# Nanobody substitutions against ribosomal protein YlxQ

The target is ribosomal protein YlxQ: MPEKNEKWHSLLGLARRAGKVVSGEETVLRAIREQKARVVIMSADASDRTKKTVNDKCNFYKVPIFEASERVTLGQAIGQPPRVLIAVTDSGFAGKLIEWLGPSTRG

The starting nanobody, numbered sequentially along its chain: EVQLVESGGGLVQPGGSLTLSCAASGFTIINYSMAWYRQAPGKKRELVAYISYGDATFYMKSVKGRFTISRDNAKNSVYLQMNSLRAEDTAVYYCAAQKKFGKLLYWGQGTLVTVSS

Structure prediction before any mutation:
């Protein structure tokens, strides 16, 4: 199936408008290291090298990470060009995203 | 057959502590993200705590600092240590598991925690 806009993409857009999103590899990796990232979303079409680097950093710094969507769709969700990496810096938004992307009744 | 079985619920006084356990059978939890959810009477089920397959944790604001999620892959179990319990923590607590890189999702039957005031 082609990727659809889902409710969690809209939630990501809300988080961006609230100033609680950072994007781009350098900025997201810094947010991970500085414990500012509450959850990281990485596009499924990220390169294998990027996936390894970002997963290793998230595991080391104990930051939840989800692989979801594609870079174009993630960029569109936050009103930006294609984005491979997004970090959410607010616990409230992060918790709602985990409910959508992790073990959840919302799926 | 896959099962998640919660235990450790019961009646406790405010300020008290409980440890909830979630034993998995029919699969190994090592490649799963695990979570505890709770549902109070008349309320929607809400996320309490999450632990990734890489042991990254997340807690809802109302429980952060009081509750601790942990996993023991050797015992194939996930725990929720609940300290400084309050009346508003009264709920049925559910364990959930989701395989990394997949959509396979399992739920337990729940265990009741009652905090009497």
């Amino acid at each position: 199936m082609p990727e659809k806009n889902e409710k969690w993409h809209s939630l990501l857009g809300l988080a961006r408008r609230a100033g609680k999103v950072v994007s781009g590899e350098e900025t997201v990796l810094r947010a991970i290291r500085e414990q500012k990232a509450r959850v990281v979303i990485m596009s499924a079409d990220a390169s294998d090298r990027t996936k390894k680097t970002v997963n290793d950093k998230c595991n080391f710094y104990k930051v939840p990470i989800f692989e979801a969507s594609e870079r174009v769709t993630l960029g569109q969700a936050i009103g930006q060009p294609p984005r491979v990496l997004i970090a959410v810096t607010d616990s409230g938004f992060a918790g709602k995203l985990i409910e959508w992307l992790g073990p959840s009744t919302r799926g | 057959e896959v099962q998640l079985v919660e235990s450790g619920g019961g009646l406790v006084q405010p300020g008290g502590s409980l440890t909830l356990s979630c034993a998995a059978s029919g699969f190994t939890i090592i490649n799963y993200s695990m979570a505890w959810y709770r549902q109070a009477p008349g309320k929607k089920r809400e996320l309490v705590a999450y632990i990734s397959y890489g042991d990254a944790t997340f807690y809802m604001k109302s429980v952060k600092g009081r509750f601790t999620i942990s996993r023991d892959n050797a015992k194939n179990s996930v725990y929720l240590q609940m300290n400084s319990l309050r009346a508003e923590d009264t709920a049925v607590y559910y364990c959930a598991a989701q395989k990394k890189f997949g959509k396979l999702l399992y739920w337990g039957q729940g265990t009741l925690v009652t905090v009497s005031s």

Every structure and outcome here is computed, and none rests on a binding measurement.

## 1. A97Y

Is A97Y a gain-of-affinity substitution? No, predicted affinity falls sharply. Binder Ala97, in CDR3, just grazes target Pro103. The tyrosine variant cannot be placed reliably, so crowding by its large ring is only an inference. We keep the starting design.

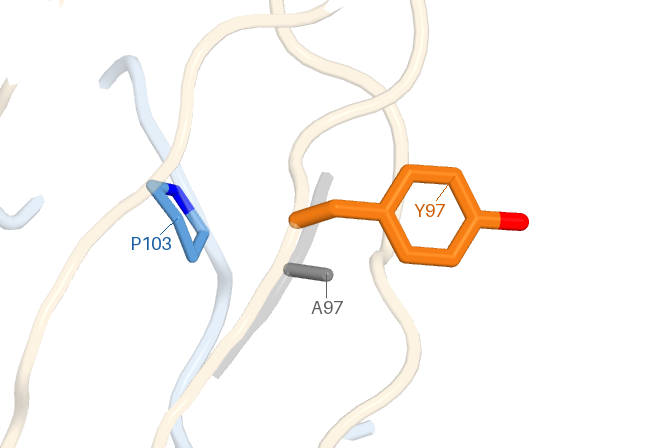
A97Y beside target Pro103, with the old side chain gray, the new one orange and the target blue. These views use one predicted model apiece and draw its polar contacts as dashes; a bond that most other predictions lack is treated as absent in the text.

## 2. F58N

Should we worry that F58N might wreck binding? Yes, binding is predicted to worsen greatly. Binder Phe58, in CDR2, lies against Ser91, Ala94, Gly95 and Ile98 of a target helix. No dependable complex emerges with asparagine, which is probably too small and polar to cover this surface.

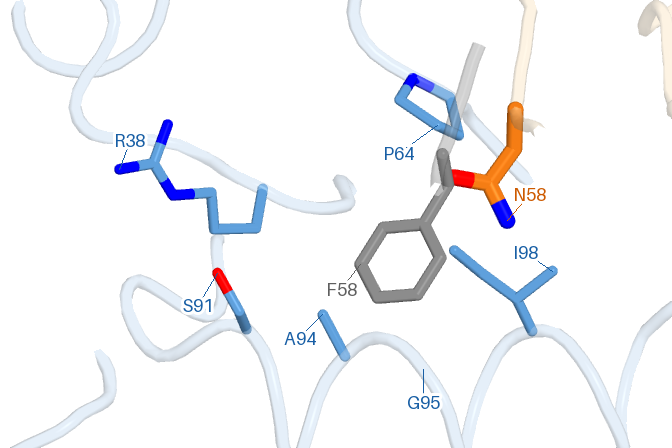
F58N with target Ser91, Ala94, Gly95 and Ile98.

## 3. A97L

What does A97L do to affinity for the target? It lowers predicted affinity steeply. Alanine's faint contact with target Pro103 gives way to an uncertain binding arrangement. Leucine and tyrosine both fare badly, suggesting that the trouble is bulk, aromatic or otherwise.

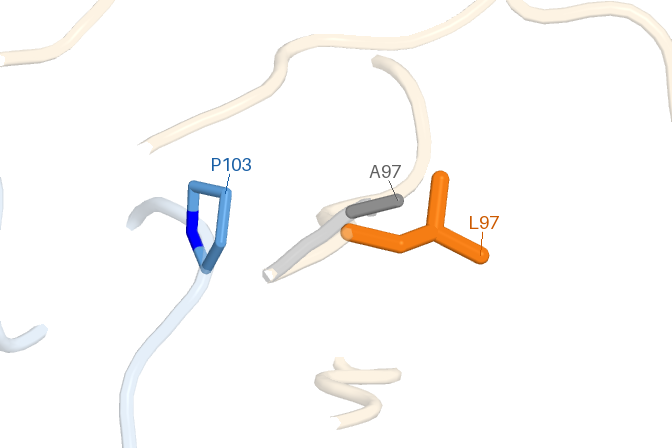
A97L overlaid on the earlier design's pose, beside target Pro103.

## 4. Q98V

Would Q98V bind less well than the best design so far? Yes, far less well in the prediction. Binder Gln98, in CDR3, rests against target loop residues Gly102 and Pro103. Valine's contacts are unresolved, but its short, branched side chain lacks glutamine's reach and hydrogen-bonding amide, and either might matter.

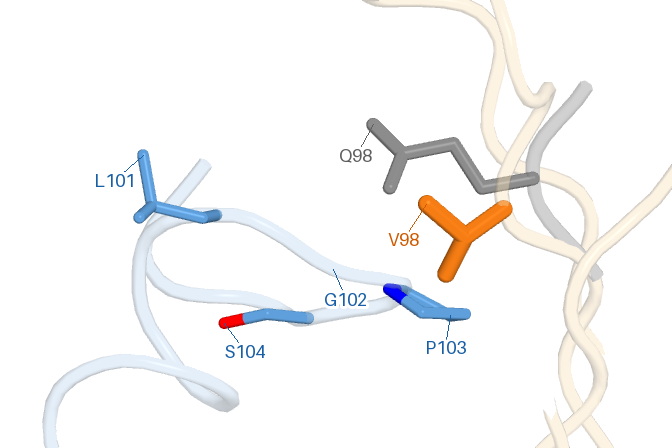
Q98V overlaid on the earlier design's pose, with target Leu101 through Ser104.

## 5. Y50F

Does Y50F gain us affinity? No, it greatly reduces predicted affinity. Binder Tyr50, in CDR2, meets target Pro64, Phe66, Ile98 and Pro103. Phenylalanine lacks only the hydroxyl, yet yields no trustworthy complex. The contacts do not explain why that group matters.

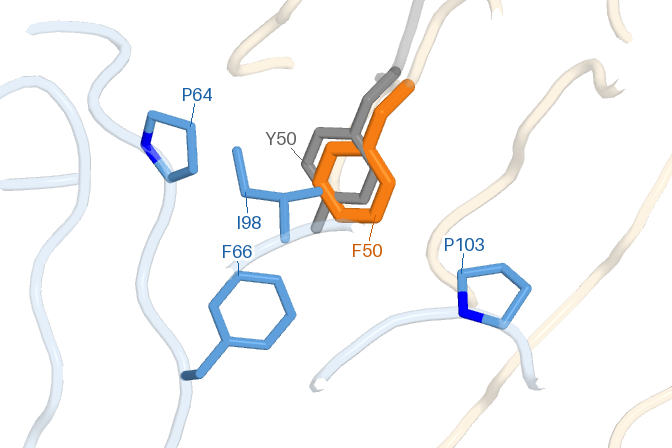
Y50F among target Pro64, Phe66, Ile98 and Pro103.

## 6. S33N

Is there reason to fear S33N? No, it is expected to enhance binding. In CDR1, binder Ser33 sits against target Pro103, whereas asparagine only brushes that proline and target Phe66.

Elsewhere, binder Tyr53 gains packing and a hydrogen bond with target Asn59, and binder Asp55 meets target Lys62, although binder Tyr37 leaves target Ser104. The benefit may therefore come indirectly, through CDR2. We carry S33N forward.

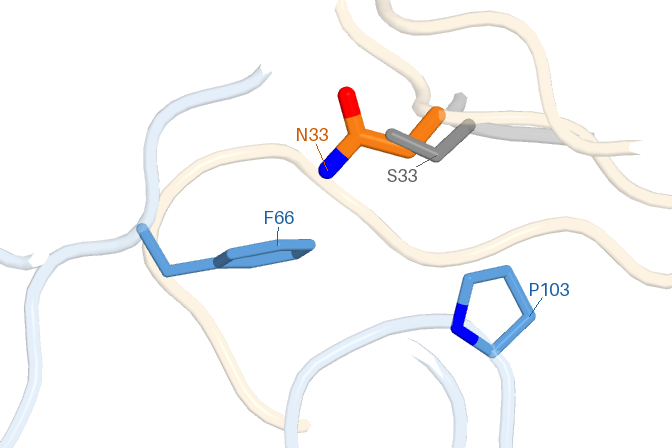
S33N with target Phe66 and Pro103.

## 7. A96I

What happens to affinity with A96I? It drops a long way in the prediction. Binder Ala96, in CDR3, scarcely reaches target Pro103, while isoleucine presses on target Pro103 and Thr105. Binder Asn33 also settles against that proline, but binder Trp107 loses target Thr105. Perhaps the added bulk displaces better packing.

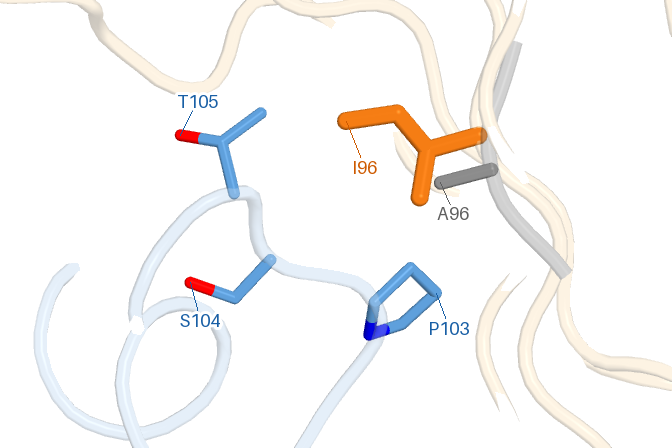
A96I with target Pro103, Ser104 and Thr105.

## 8. A35V+A56F

Would A35V+A56F bind less well than the best design so far? Yes, modelled binding is much weaker. Binder Ala35, in CDR1, touches target Pro103, and binder Ala56, in CDR2, fits against target Lys62, Val63 and Pro64. Enlarging both leaves no reliable placement. Crowding is plausible, but we cannot blame either substitution individually.

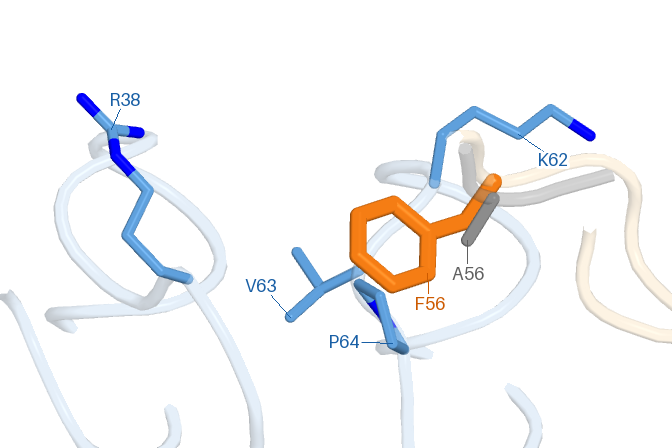
A56F overlaid on the earlier design's pose, with target Arg38, Lys62, Val63 and Pro64.

## 9. F58L

Is F58L an affinity-raising substitution? No, computed affinity falls heavily. Binder Phe58 covers the target helix from Ser91 to Ile98, and with leucine the complex becomes uncertain. Hydrophobicity alone seems insufficient, and a broad, flat ring may fit better over target Gly95, which has no side chain.

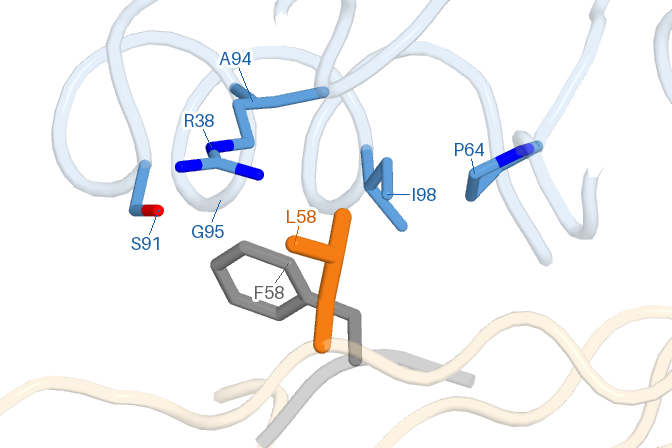
F58L with target Ser91, Ala94, Gly95 and Ile98.

## 10. A96L

Should A96L make us nervous about binding? Yes, a large loss is predicted. Binder Ala96 lightly touches target Pro103, while leucine's contacts cannot be assigned. Together with the isoleucine result, this suggests that there is little spare room here.

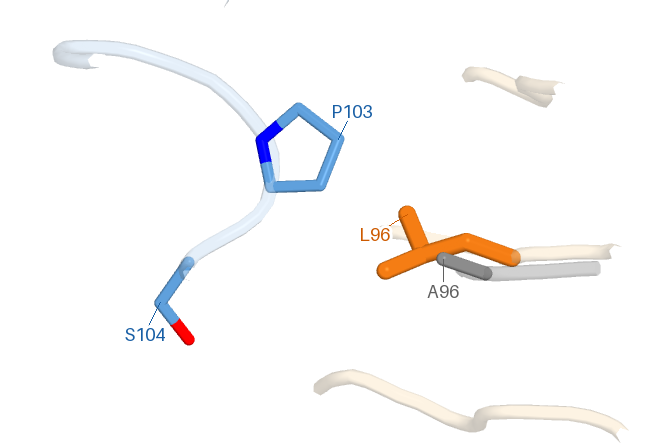
A96L with target Pro103 and Ser104.

## 11. N33M

How does N33M affect affinity? It lowers predicted affinity severely. Binder Asn33 skims target Phe66 and Pro103, and methionine gives no convincing arrangement. Despite those hydrophobic neighbours, the position seems to prefer a short polar side chain such as serine or asparagine.

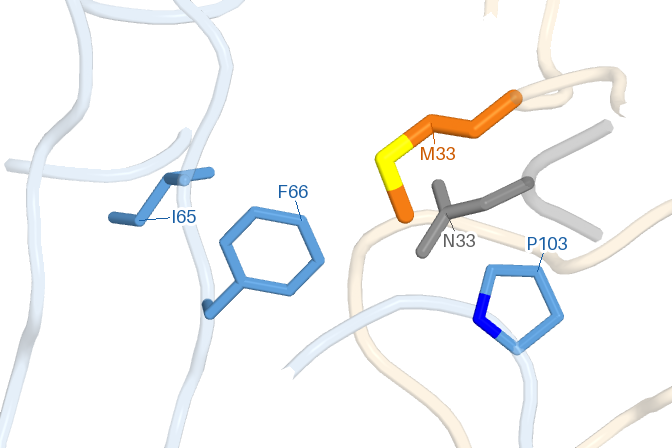
N33M with target Ile65, Phe66 and Pro103.

## 12. L105S

Would L105S bind less well than the best design so far? No, it is predicted to bind better. Binder Leu105, in CDR3, leans on target Pro103, whereas serine only grazes target Pro103 and Ser104. Binder Tyr37 also loses its packing against that proline, as does binder Asp55 against target Lys62.

These losses do not explain the gain, though a small polar residue may suit the target loop's backbone. We keep L105S alongside S33N.

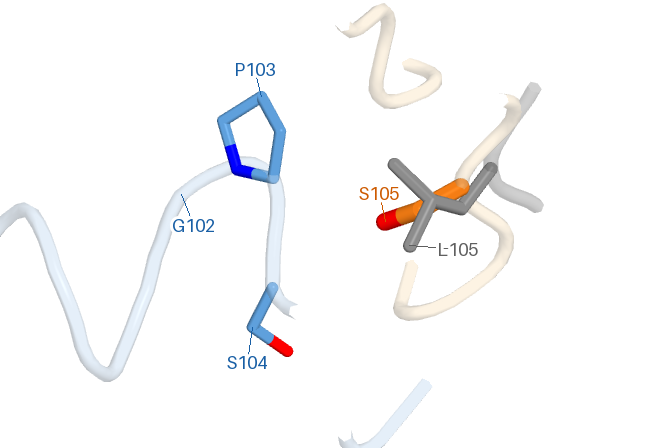
L105S with target Gly102, Pro103 and Ser104.

## 13. D55G

Does D55G bring a gain in affinity? No, predicted affinity is essentially unchanged. Aspartate and glycine at this CDR2 position both make only glancing contact with target Lys62, so the negative charge apparently adds little. Binder Asp55 stays.

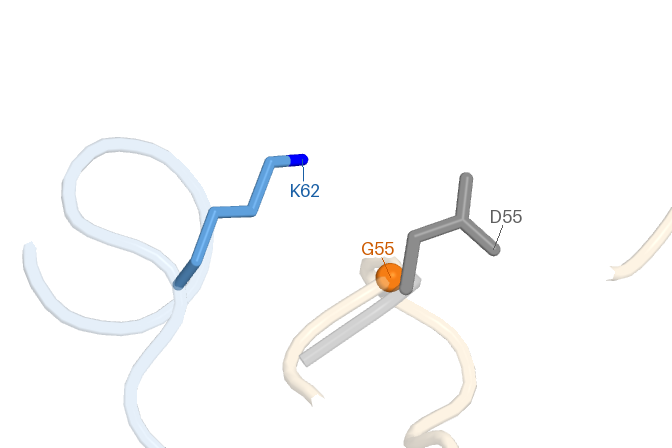
D55G beside target Lys62.

## 14. G54N

Need we worry about G54N? Yes, binding is predicted to worsen. Binder Gly54, in CDR2, hydrogen-bonds through its backbone to target Lys62. Asparagine keeps that bond and adds packing and a hydrogen bond with target Asn59.

However, binder Tyr53 loses its own bond to that residue, and binder Phe101 loses contact with target Asn55. The exchange may cost more than it returns, and we set this design aside.

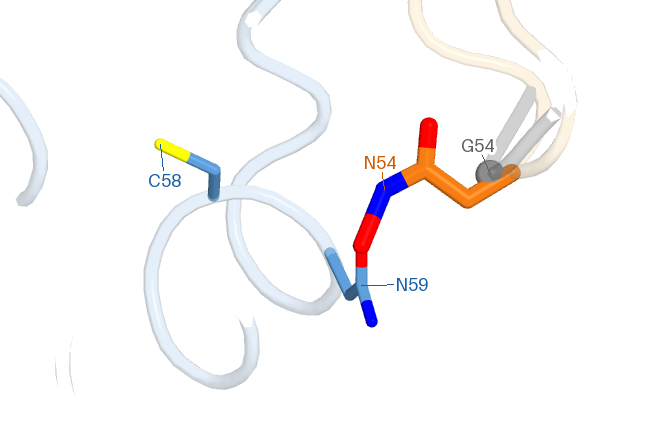
G54N with target Cys58 and Asn59.

## 15. F58S+S105V

What does F58S+S105V do to affinity? It lowers computed affinity drastically. Where binder Phe58 covers the target helix, serine hardly reaches Gly95 and Ile98, and binder Leu47 loses its backbone hydrogen bond to target Glu99.

Binder Val105 sits more firmly on target Pro103 than serine does, and binder Tyr37 and Asp55 regain their packing. Losing the ring is a likely cause, given designs 2 and 9, but this pair cannot separate the two effects.

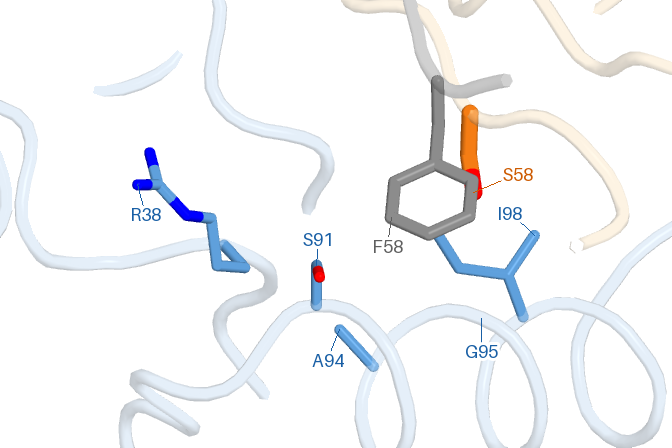
F58S with target Ser91, Ala94, Gly95 and Ile98.

## 16. F58Y

Would F58Y bind less well than the best design so far? No, it is expected to bind about as well. Tyrosine retains packing against target Gly95 and Ile98, though not Ser91 and Ala94. Set beside asparagine, leucine and serine, it points to the aromatic ring as the important feature. Binder Phe58 stays.

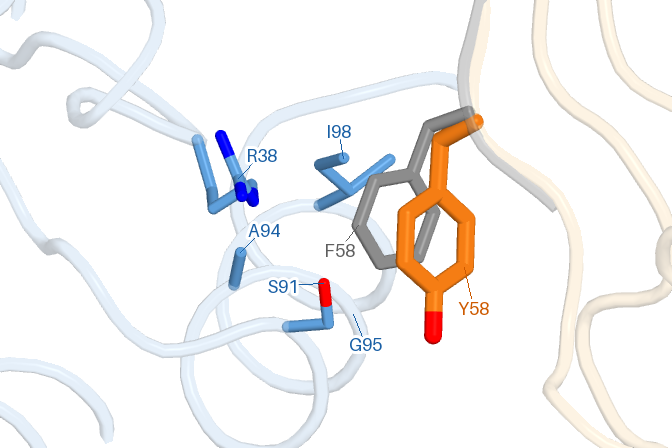
F58Y with target Ser91, Ala94, Gly95 and Ile98.

## 17. S52G+G54N

Is S52G+G54N a gain-of-affinity pair? Yes, predicted affinity improves. Binder position 52, in CDR2, makes no lasting target contact as serine or glycine. Binder Asn54 engages target Asn59 and Lys62 as in design 14, and now also hydrogen-bonds to the backbone of target Val63. Binder Tyr53 again loses its bond to target Asn59, but gains packing against target Ile65.

Since G54N alone is unfavorable, Gly52 may give the loop the freedom to accommodate it. S52G is untested alone, and we carry both forward.

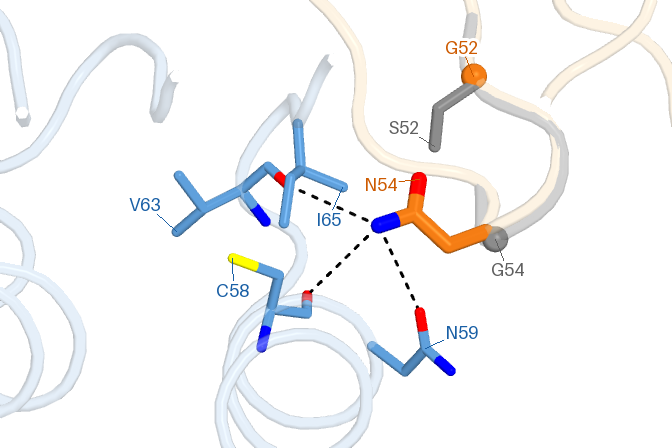
S52G+G54N with target Cys58, Asn59, Val63 and Ile65.

## 18. F101H

Should we fear for binding with F101H? No, it seems to leave predicted binding alone. Binder Phe101, in CDR3, just brushes target Glu67, while histidine lies against it. A polar ring is a reasonable neighbour for glutamate, but the closer contact brings no clear benefit, so phenylalanine stays.

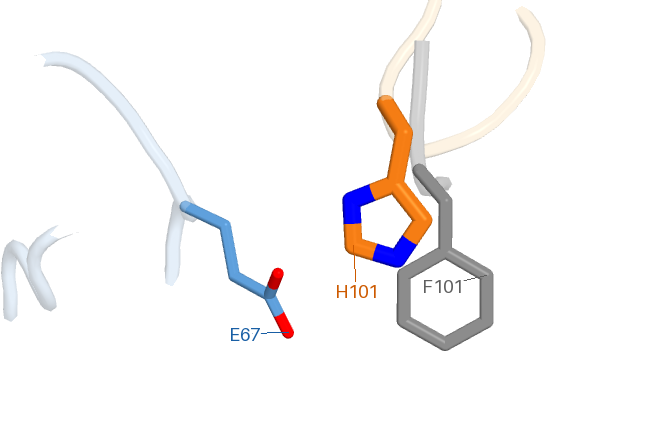
F101H beside target Glu67.

## What does this target want from a binder?

The best design overall is design 17, carrying S33N+S52G+G54N+L105S. Its interface is modelled with confidence, and it is predicted to bind far better than the start.

Its sequence: EVQLVESGGGLVQPGGSLTLSCAASGFTIINYNMAWYRQAPGKKRELVAYIGYNDATFYMKSVKGRFTISRDNAKNSVYLQMNSLRAEDTAVYYCAAQKKFGKLSYWGQGTLVTVSS

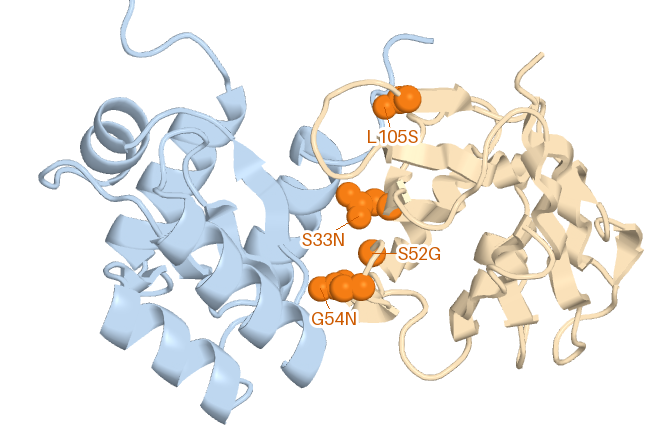
The final complex, with the target pale blue, the binder pale orange and side chains that differ from the start as orange spheres.

The predictions favor an aromatic ring at binder position 58, covering the target helix at Gly95 and Ile98. They also favor tyrosine at binder position 50, against target Pro64, Phe66 and Ile98. Nearby, binder framework residue Leu47 holds target Ile98 and Glu99.

Target Pro103 is surrounded by binder Ala35, Ala96, Gln98, Ser105 and Trp107. In the final model, binder Gln98 hydrogen-bonds to the backbone of target Leu101 and Gly102, and binder Ser105 to that of target Ser104. The predictions favor these polar residues, along with asparagine at binder position 33 and alanine at 96 and 97. Along target Asn59 to Pro64, they favor binder Asn54 when Gly52 accompanies it, with Ala56 packing alongside.

Binder positions 55 and 101 tolerate the substitutions tried. The predictions warn against bulk at binder positions 33, 96 and 97, enlarging 35 and 56 together, valine at 98, and removing the hydroxyl at 50 or the ring at 58.